# Side-chain chemistry at an antibody interface with a RelE/ParE family toxin

A binder to this site had to cover the nonpolar patches of a helical surface while accommodating arginine, lysine and amide side chains beside them, along with a neighbouring strand and the amino terminus. The target was a bacterial RelE/ParE family toxin from a type II toxin-antitoxin system, and the binder was an antibody Fv. All structures and outcomes here were model predictions, not experimental results.

Target sequence: MRYEVVITRSAERELKSLSVAVAQRIGDRLRALANGQHPGQARRLKGSANFRLRVGDYRVIYTVEDQSRRVTILAIGHRRDVYKDR

Starting Fv: VH: EVQLVQSGAELKKPGESLKISCKASGYDLKHHKMVWVRQMPGEGLEWMGSINFGDGDTRYSLSFEGRVTFSVDKSTTTAYLQWSSLKVSDSAIYYCARLNILKVVKNPFDPWGQGTLVTVSS VL: DIVMTQSPSSLSASVGDRVTITCRASQSIYYELNWYQQKPGKAPKVLIYAADGLQSGIPSRFSGSGSGSHFTLTISSLQPEDFATYYCQESYGNTPATFGQGTKVEIK

Co-folded model of the target and the binder:
């Protein structure tokens, strides 16, 4: 069964601010999550229920709720900046 | 409201060049592709390729690579489909359609232009 | 390339009938399949996205199902305006977007 992917308003703004090429690459990886494909490059963040996905120099922070089949995209940004609010 | 308005029907002879247009209105183009679809008389839909409005990146299906050229004009929000030398076998209806590259789940071709009839005959 | 095969190529049905159209992909495309309706002289219109998502403004008598390589479009109670040609379309990954050959639904 496919997953619902919910992108927070702030993550959507971050995605829209990226170059077209980077935004498209991130979008492709998010579609894989919607297909239930949890990528091997994803890793659980220390002390958190959150996951991190690497896309070049960018990081996507998300949660997965398997029972409700929902993925929530919390943040998207450059690796130096994406963890500041954690 | 999002609309794609295509240029009018064309009657051409083999060997002539042609450029048809698809004008987009009602949305921000940066994160969108324009796709082109051919429908030969009495036949199904055939994806020709796409062009990204944001950076001009193109993709062609193998059947059309080298046969057609896509381009965009950001100032007029218009995409173009162009032949340098038409053949009779190019007679068809040509559609443009929009693809949003940021949509994750809901990502069909939507909307479509009304189609441009191209007739190539001796 | 991914090959999309629809069946049947055409069918005749009466108003009120339940109509089922199938689409098969030559490889797994997960849930990345769309359904379109096209009436003569008109551009195609989106019905279903992502195998089972109903497009805004489309009547609930249309439904999609399936995953992987086998997909179904169902019209639960055919209406006069539903006589048209229906296409499935894969949108998998970075590959070209391939359409099925179409299924024409005609009045019996």
């Amino acid at each position: 069964m496919r997953y619902e992917v919910v992108i927070t308003r702030s993550a959507e703004r971050e995605l829209k601010s990226l170059s077209v090429a980077v935004a498209q690459r991130i979008g492709d990886r998010l579609r894989a999550l919607a297909n239930g494909q949890h990528p091997g490059q994803a890793r659980r963040l220390k002390g958190s229920a959150n996951f991190r996905l690497r896309v070049g120099d960018y990081r996507v922070i998300y949660t997965v709720e398997d029972q409700s089949r929902r993925v929530t995209i919390l943040a998207i940004g450059h690796r130096r900046d994406v963890y500041k609010d954690r | 409201e999002v609309q794609l308005v295509q240029s009018g029907a064309e009657l051409k002879k083999p060997g002539e060049s042609l450029k048809i247009s698809c004008k987009a209105s009602g949305y921000d183009l940066k994160h969108h592709k324009m796709v082109w679809v051919r429908q030969m008389p009495g036949e199904g839909l055939e994806w020709m390729g796409s062009i990204n409005f944001g950076d001009g990146d193109t993709r062609y299906s193998l059947s059309f690579e080298g046969r057609v050229t896509f381009s965009v004009d950001k100032s007029t929000t218009t995409a173009y489909l162009q032949w340098s030398s038409l053949k009779v076998s190019d007679s068809a209806i040509y559609y443009c359609a929009r693809l949003n590259i940021l949509k994750v789940v809901k990502n069909p071709f939507d909307p479509w232009g009304q189609g441009t009839l191209v007739t190539v005959s001796s | 390339d991914i090959v999309m095969t629809q069946s049947p190529s055409s069918l005749s049905a009466s108003v009120g009938d339940r109509v089922t159209i199938t689409c098969r992909a030559s490889q797994s495309i997960y849930y990345e399949l769309n359904w379109y309706q096209q009436k003569p002289g008109k551009a195609p219109k989106v019905l279903i996205y992502a195998a089972d998502g109903l497009q805004s403004g489309i009547p609930s008598r249309f439904s999609g199902s399936g995953s992987g390589s086998h997909f179904t479009l169902t019209i639960s109670s055919l209406q006069p305006e539903d006589f048209a040609t229906y296409y499935c379309q894969e949108s998998y990954g970075n590959t070209p977007a391939t359409f099925g050959q179409g299924t024409k639904v005609e009045i019996k």

Residues were numbered sequentially along each chain. Each candidate was compared with the parent sequence, the best design up to that point.

## The light-chain edge and the CDR-H1 and CDR-H2 rim

Candidate 1 carried VL Y30I/D52F. Y30 had packed against target N35 and Q37 and hydrogen-bonded to Q37, while D52 had formed a salt bridge with target R2. According to the model, the pair likely diminished binding greatly. No reliable pose emerged. Neither replacement could supply those polar interactions, although their separate costs were unresolved.

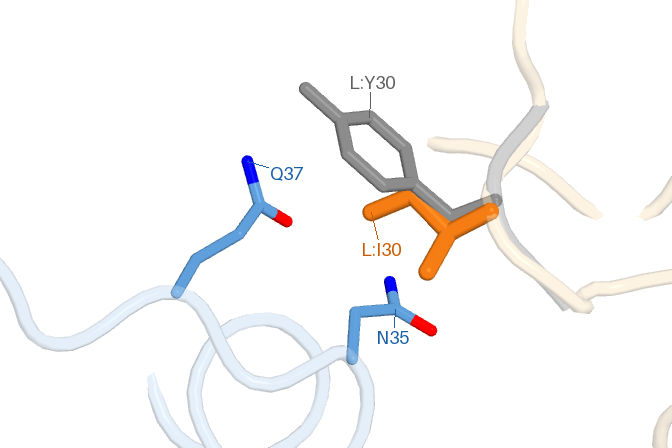
VL Y30I overlaid on the parent pose near target N35 and Q37, with the old side chain gray, the new one orange and target residues blue. Throughout, dashed lines are the polar contacts of just the one model drawn; the text follows the consensus of the predictions, so the two can differ.

Candidate 2 introduced VH K33S, where the lysine had only grazed target Q24. Following this substitution, the complex was predicted to be far less stable and could not be placed with confidence. So light a contact did not explain the loss.

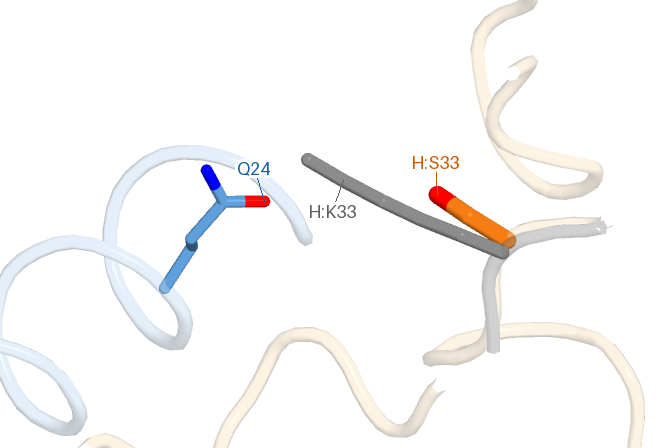
VH K33S overlaid on the parent pose near target Q24.

In candidate 3, VH G54E replaced a glycine that brushed target V20. The variant's modelled grip was much looser than before, and its pose was uncertain. A charged side chain may have fitted poorly beside the valine, or the loop may have needed glycine's flexibility.

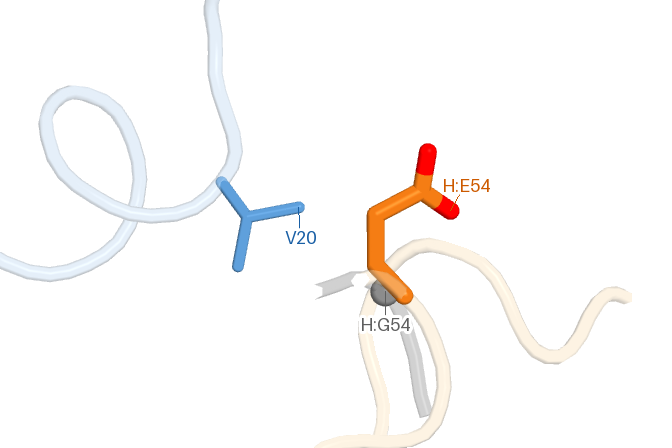
VH G54E overlaid on the parent pose near target V20.

## The CDR-H3 tip and its surroundings

Candidate 4 carried VH L102K, at a leucine that had rested against target L15 and A23. The model indicated that binding was likely much weaker, and it gave no dependable pose. Burying a charge against this nonpolar patch was probably costly.

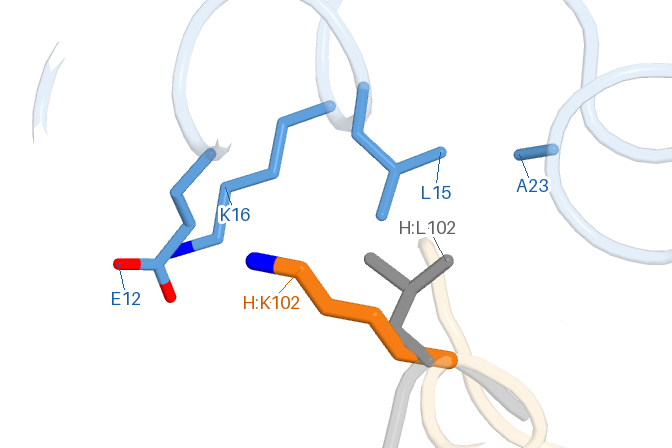
VH L102K overlaid on the parent pose near target L15, K16 and A23.

Candidate 5 combined VH G54D/L102F, altering the glycine near target V20 and the leucine on target L15 and A23. The resulting complex was predicted to be far less stable, with no settled geometry. Either a carboxylate at 54 or a bulky ring at 102 could have been responsible.

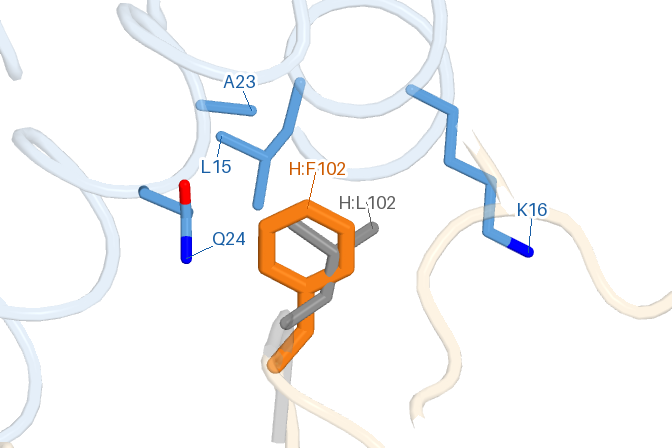
VH L102F near target L15, K16, A23 and Q24.

Candidate 6 paired VH V104I with VL N94G. The valine had nestled against target V5, L30 and R31, and the asparagine had skimmed target D28. The computed grip was much looser, and the pose was unreliable. Isoleucine may have crowded the valine's site, but the glycine could also have contributed.

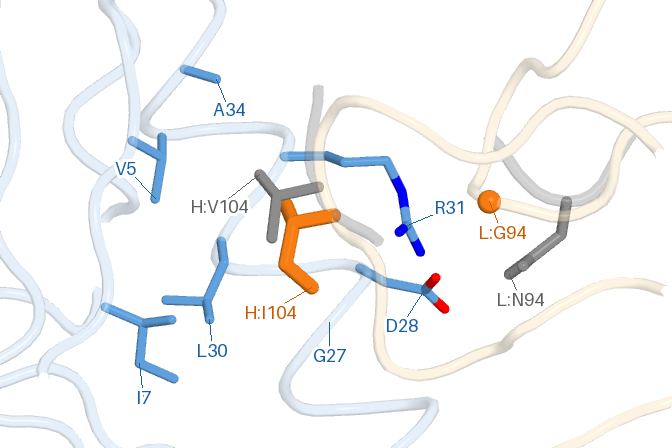
VH V104I and VL N94G near target V5, D28, L30 and R31.

Candidate 7 made VL Y31F, at a tyrosine that had packed on target M1 and R2 and hydrogen-bonded to their backbone. By the model's account, binding likely fell sharply. No credible pose was obtained, but only the hydroxyl had been removed, suggesting that it helped secure the target's amino terminus in this parent.

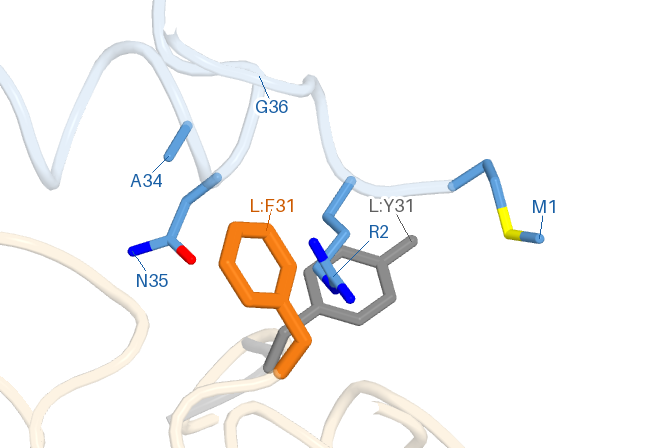
VL Y31F overlaid on the parent pose near target M1, R2 and N35.

Candidate 8 carried VH V104L alone, at the contact with target V5, L30 and R31. The complex was predicted to be less stable, and its arrangement was uncertain. Leucine is also nonpolar, so the site probably selected for valine's size and shape.

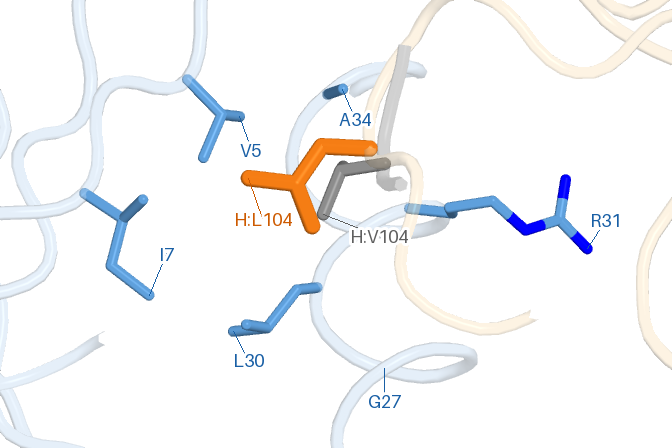
VH V104L near target V5, L30 and R31.

Candidate 9 joined VH D55G/N107L, whose original side chains had lain at the fringes of target V20 and R31, respectively. The predicted grip was far looser, with no trustworthy pose. These marginal contacts did not account for the effect.

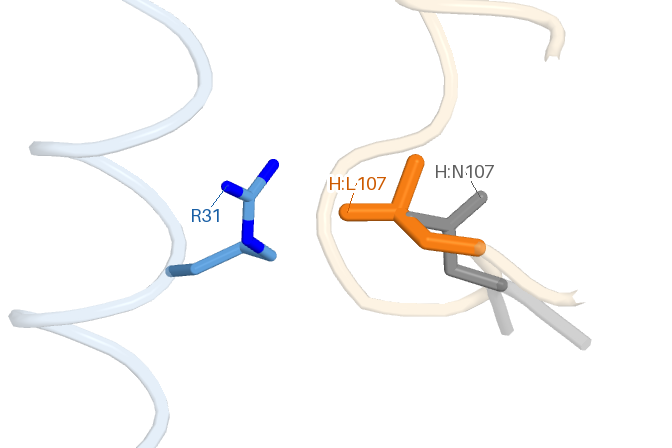
VH N107L near target R31.

## Loop bases and the helix around target V20

Candidate 10 combined VH L99N with VL G53R. The leucine had made no persistent target contact, and the glycine had just reached target R2. The model suggested that the pair likely enhanced binding, and it became the parent sequence. The contacts did not explain why. N99 stayed off the target, R53 brought a like charge near target R2, and VL Y31 lost its backbone hydrogen bonds and its packing on target M1.

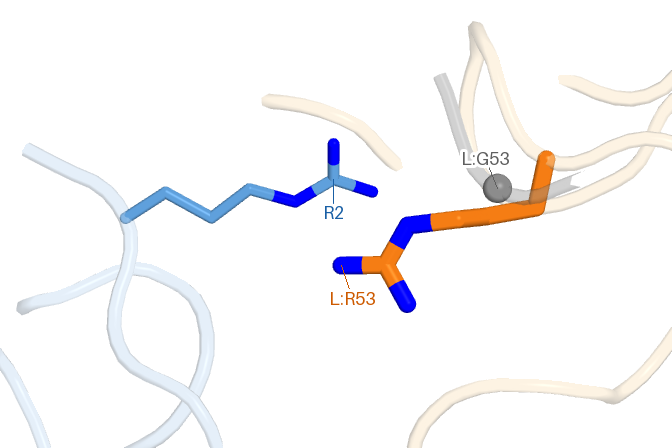
VL G53R near target R2.

Candidate 11 carried VH N52G/N100D. N52 had hydrogen-bonded to target Q24, whereas N100 had no lasting contact. The complex was predicted to be about equally stable, so the parent sequence was retained. Neither new residue engaged the target. VH H31 exchanged its backbone hydrogen bond to target K16 for packing on V20, VH K30 bonded to the target L18 backbone, and VL E32 lost a salt bridge to target R31. These changes may have offset one another.

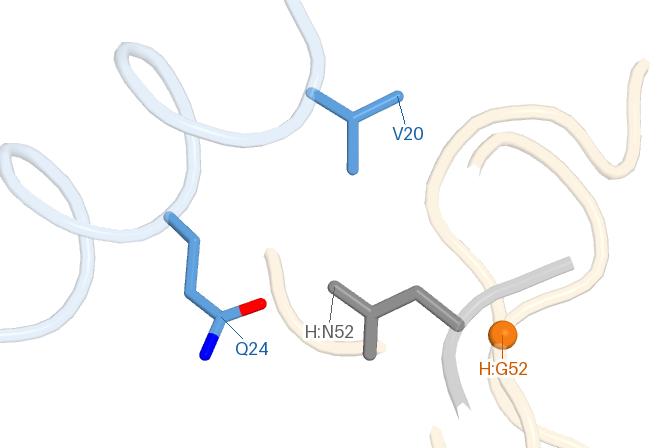
VH N52G near target V20 and Q24.

Candidate 12 introduced VH H31F. The histidine had lain against target K16 and hydrogen-bonded to its backbone. The variant's modelled grip was tighter than before, and it became the parent sequence. Phenylalanine covered target K16, V20 and A23, so broader nonpolar packing probably outweighed the lost bond. VH K103 also gained packing on target D28 and R31, while VH V104 lost its contact with that arginine.

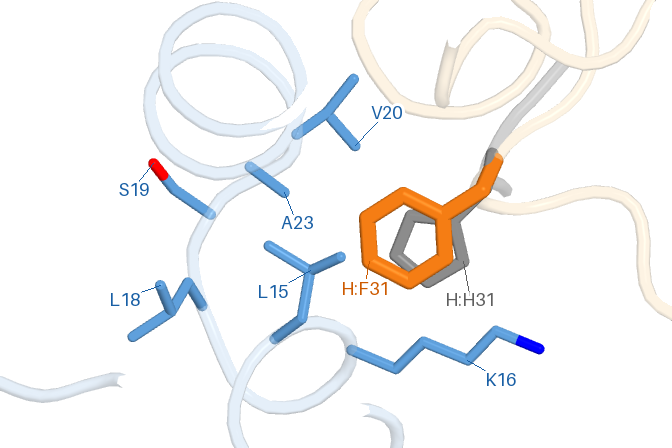
VH H31F near target K16, V20 and A23.

Candidate 13 combined VH N52L/V105N. N52 by then only brushed target V20 and Q24, and V105 had no regular contact. In the model, the pair likely strengthened binding, and both substitutions were carried forward. L52 packed on target V20, and N105 hydrogen-bonded to the backbone of target V5 in the strand. Either match could have helped. VH K33 also bonded to target Q24, and VH I101 and V104 engaged target R31, while VH K103 lost its packing and VH K30 a backbone hydrogen bond.

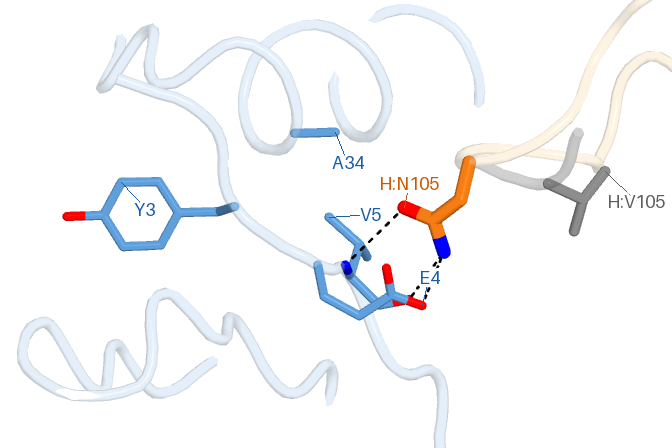
VH V105N near target Y3, E4 and V5, with the previous binder overlaid on the new pose.

## Polar positions around the interface

Candidate 14 carried VH D28N/K103N. The aspartate had no stable target contact, and the lysine's backbone had hydrogen-bonded to target R31. Predicted stability was essentially unchanged, and the parent sequence was kept. N28 remained unengaged and N103 only grazed the arginine. New contacts, including VH V104 on target G27, may have balanced this and the loss of the bond from VH K33 to target Q24.

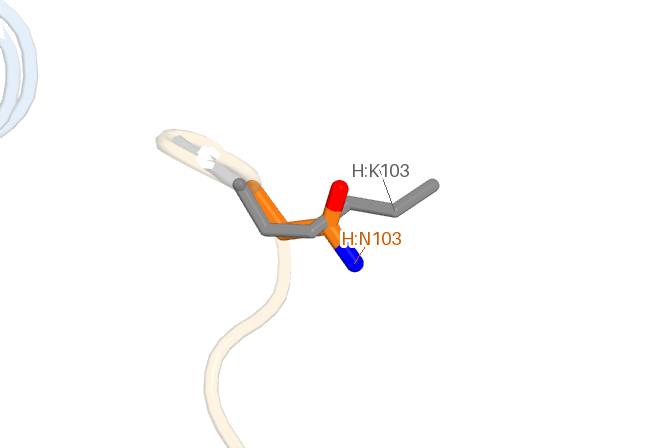
VH K103N, with no target residue close enough to be drawn.

Candidate 15 paired VH D57N with VL N94S, at positions lightly touching target Q24 and D28, respectively. The computed grip was about as tight as before, and the pair was not adopted. N57 made no sustained contact, S94 remained marginal, and VH K33 again lost its hydrogen bond. These peripheral positions appeared to tolerate modest polar exchanges.

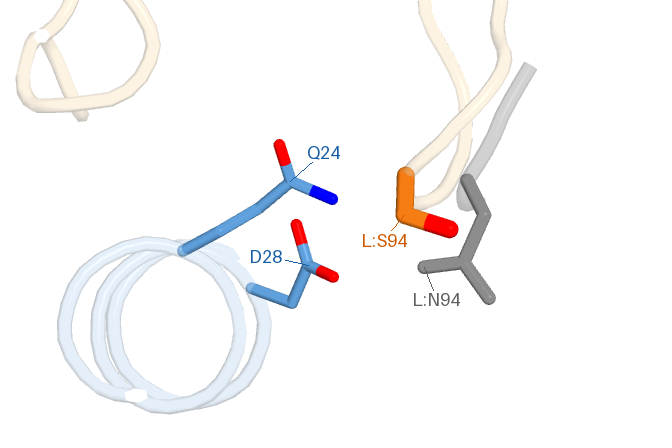
VL N94S near target Q24 and D28.

Candidate 16 combined VH D28N/N100D, neither position having had a consistent target contact. The model indicated likely little effect on binding, and the parent sequence stood. Both new residues stayed off the target. The hydrogen bonds of VH K33 and K103 disappeared, suggesting that neither was essential.

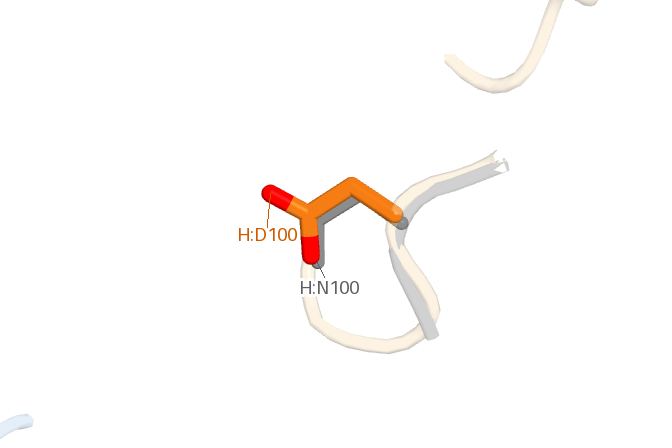
VH N100D, with no target residue close enough to be drawn.

## Contacts along the helices and at target R2

Candidate 17 carried VH K30H/F31K. The lysine had packed on target V20, and the phenylalanine on target K16, V20 and A23. The complex was predicted to be far less stable. H30 still met the valine, while K31 touched target V20 and A23 and bonded to the backbone of K16 and L18. VH L102 lost its packing on target A23. Hydrogen bonds probably could not compensate for replacing a ring with a charge, although the substitutions were not separated.

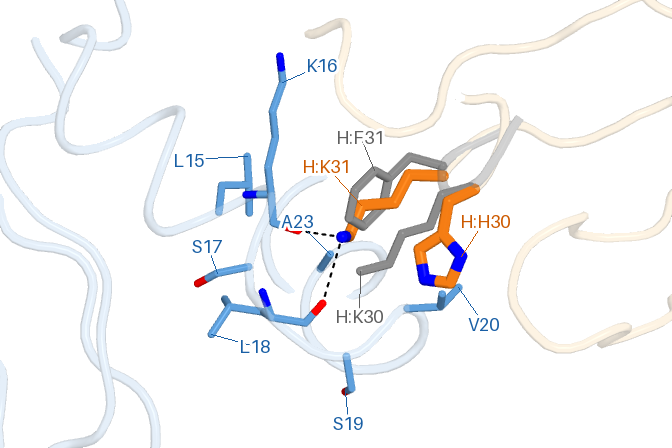
VH K30H/F31K near target K16, L18, V20 and A23.

Candidate 18 paired VH N107R with VL A50P. The asparagine had skirted target R31, and the alanine's backbone had hydrogen-bonded to target R2. The predicted grip was much looser. P50 kept that bond, while R107 pressed against the like-charged target R31, and VH K33, D55 and L102 each lost contacts. Charge repulsion was plausible, but so was loop strain from proline.

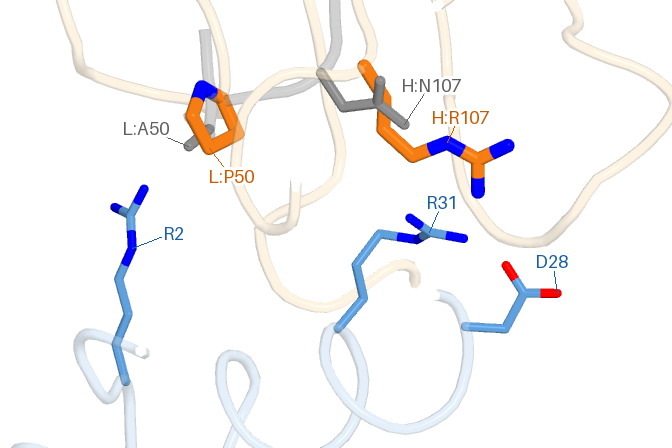
VH N107R and VL A50P near target R2, D28 and R31.

## The resulting interface

The best design was candidate 13, which carried VH H31F/N52L/L99N/V105N and VL G53R. It was predicted to bind far better than the starting Fv, with moderate confidence in the modelled interface.

Final Fv: VH: EVQLVQSGAELKKPGESLKISCKASGYDLKFHKMVWVRQMPGEGLEWMGSILFGDGDTRYSLSFEGRVTFSVDKSTTTAYLQWSSLKVSDSAIYYCARNNILKVNKNPFDPWGQGTLVTVSS VL: DIVMTQSPSSLSASVGDRVTITCRASQSIYYELNWYQQKPGKAPKVLIYAADRLQSGIPSRFSGSGSGSHFTLTISSLQPEDFATYYCQESYGNTPATFGQGTKVEIK

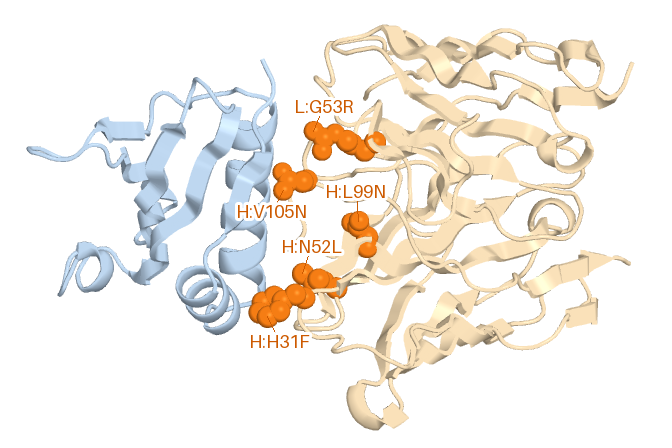
The final complex, with the target pale blue, the binder pale orange and side chains that differ from the start as orange spheres.

The predictions favored closely fitted nonpolar side chains at the centre: phenylalanine at VH 31 over target K16, V20 and A23, leucine at VH 102 against target L15 and A23, and valine at VH 104 against target V5, L30 and R31. Leucine at VH 52 beside target V20 and asparagine at VH 105 facing the strand backbone were favored as a pair. VH L99N and VL G53R were likewise supported only together, without a structural explanation.

At the edge, the predictions favored retaining VL Y30 and Y31 for target Q37 and the amino terminus, VL D52 opposite target R2, and VH K33 and G54 on the rim. They argued against lysine at VH 102, acidic residues at VH 54 and larger side chains at VH 104. On the weaker evidence of paired substitutions, they also disfavored lysine at VH 31, phenylalanine at VH 102 and replacement of VH N107 beside target R31.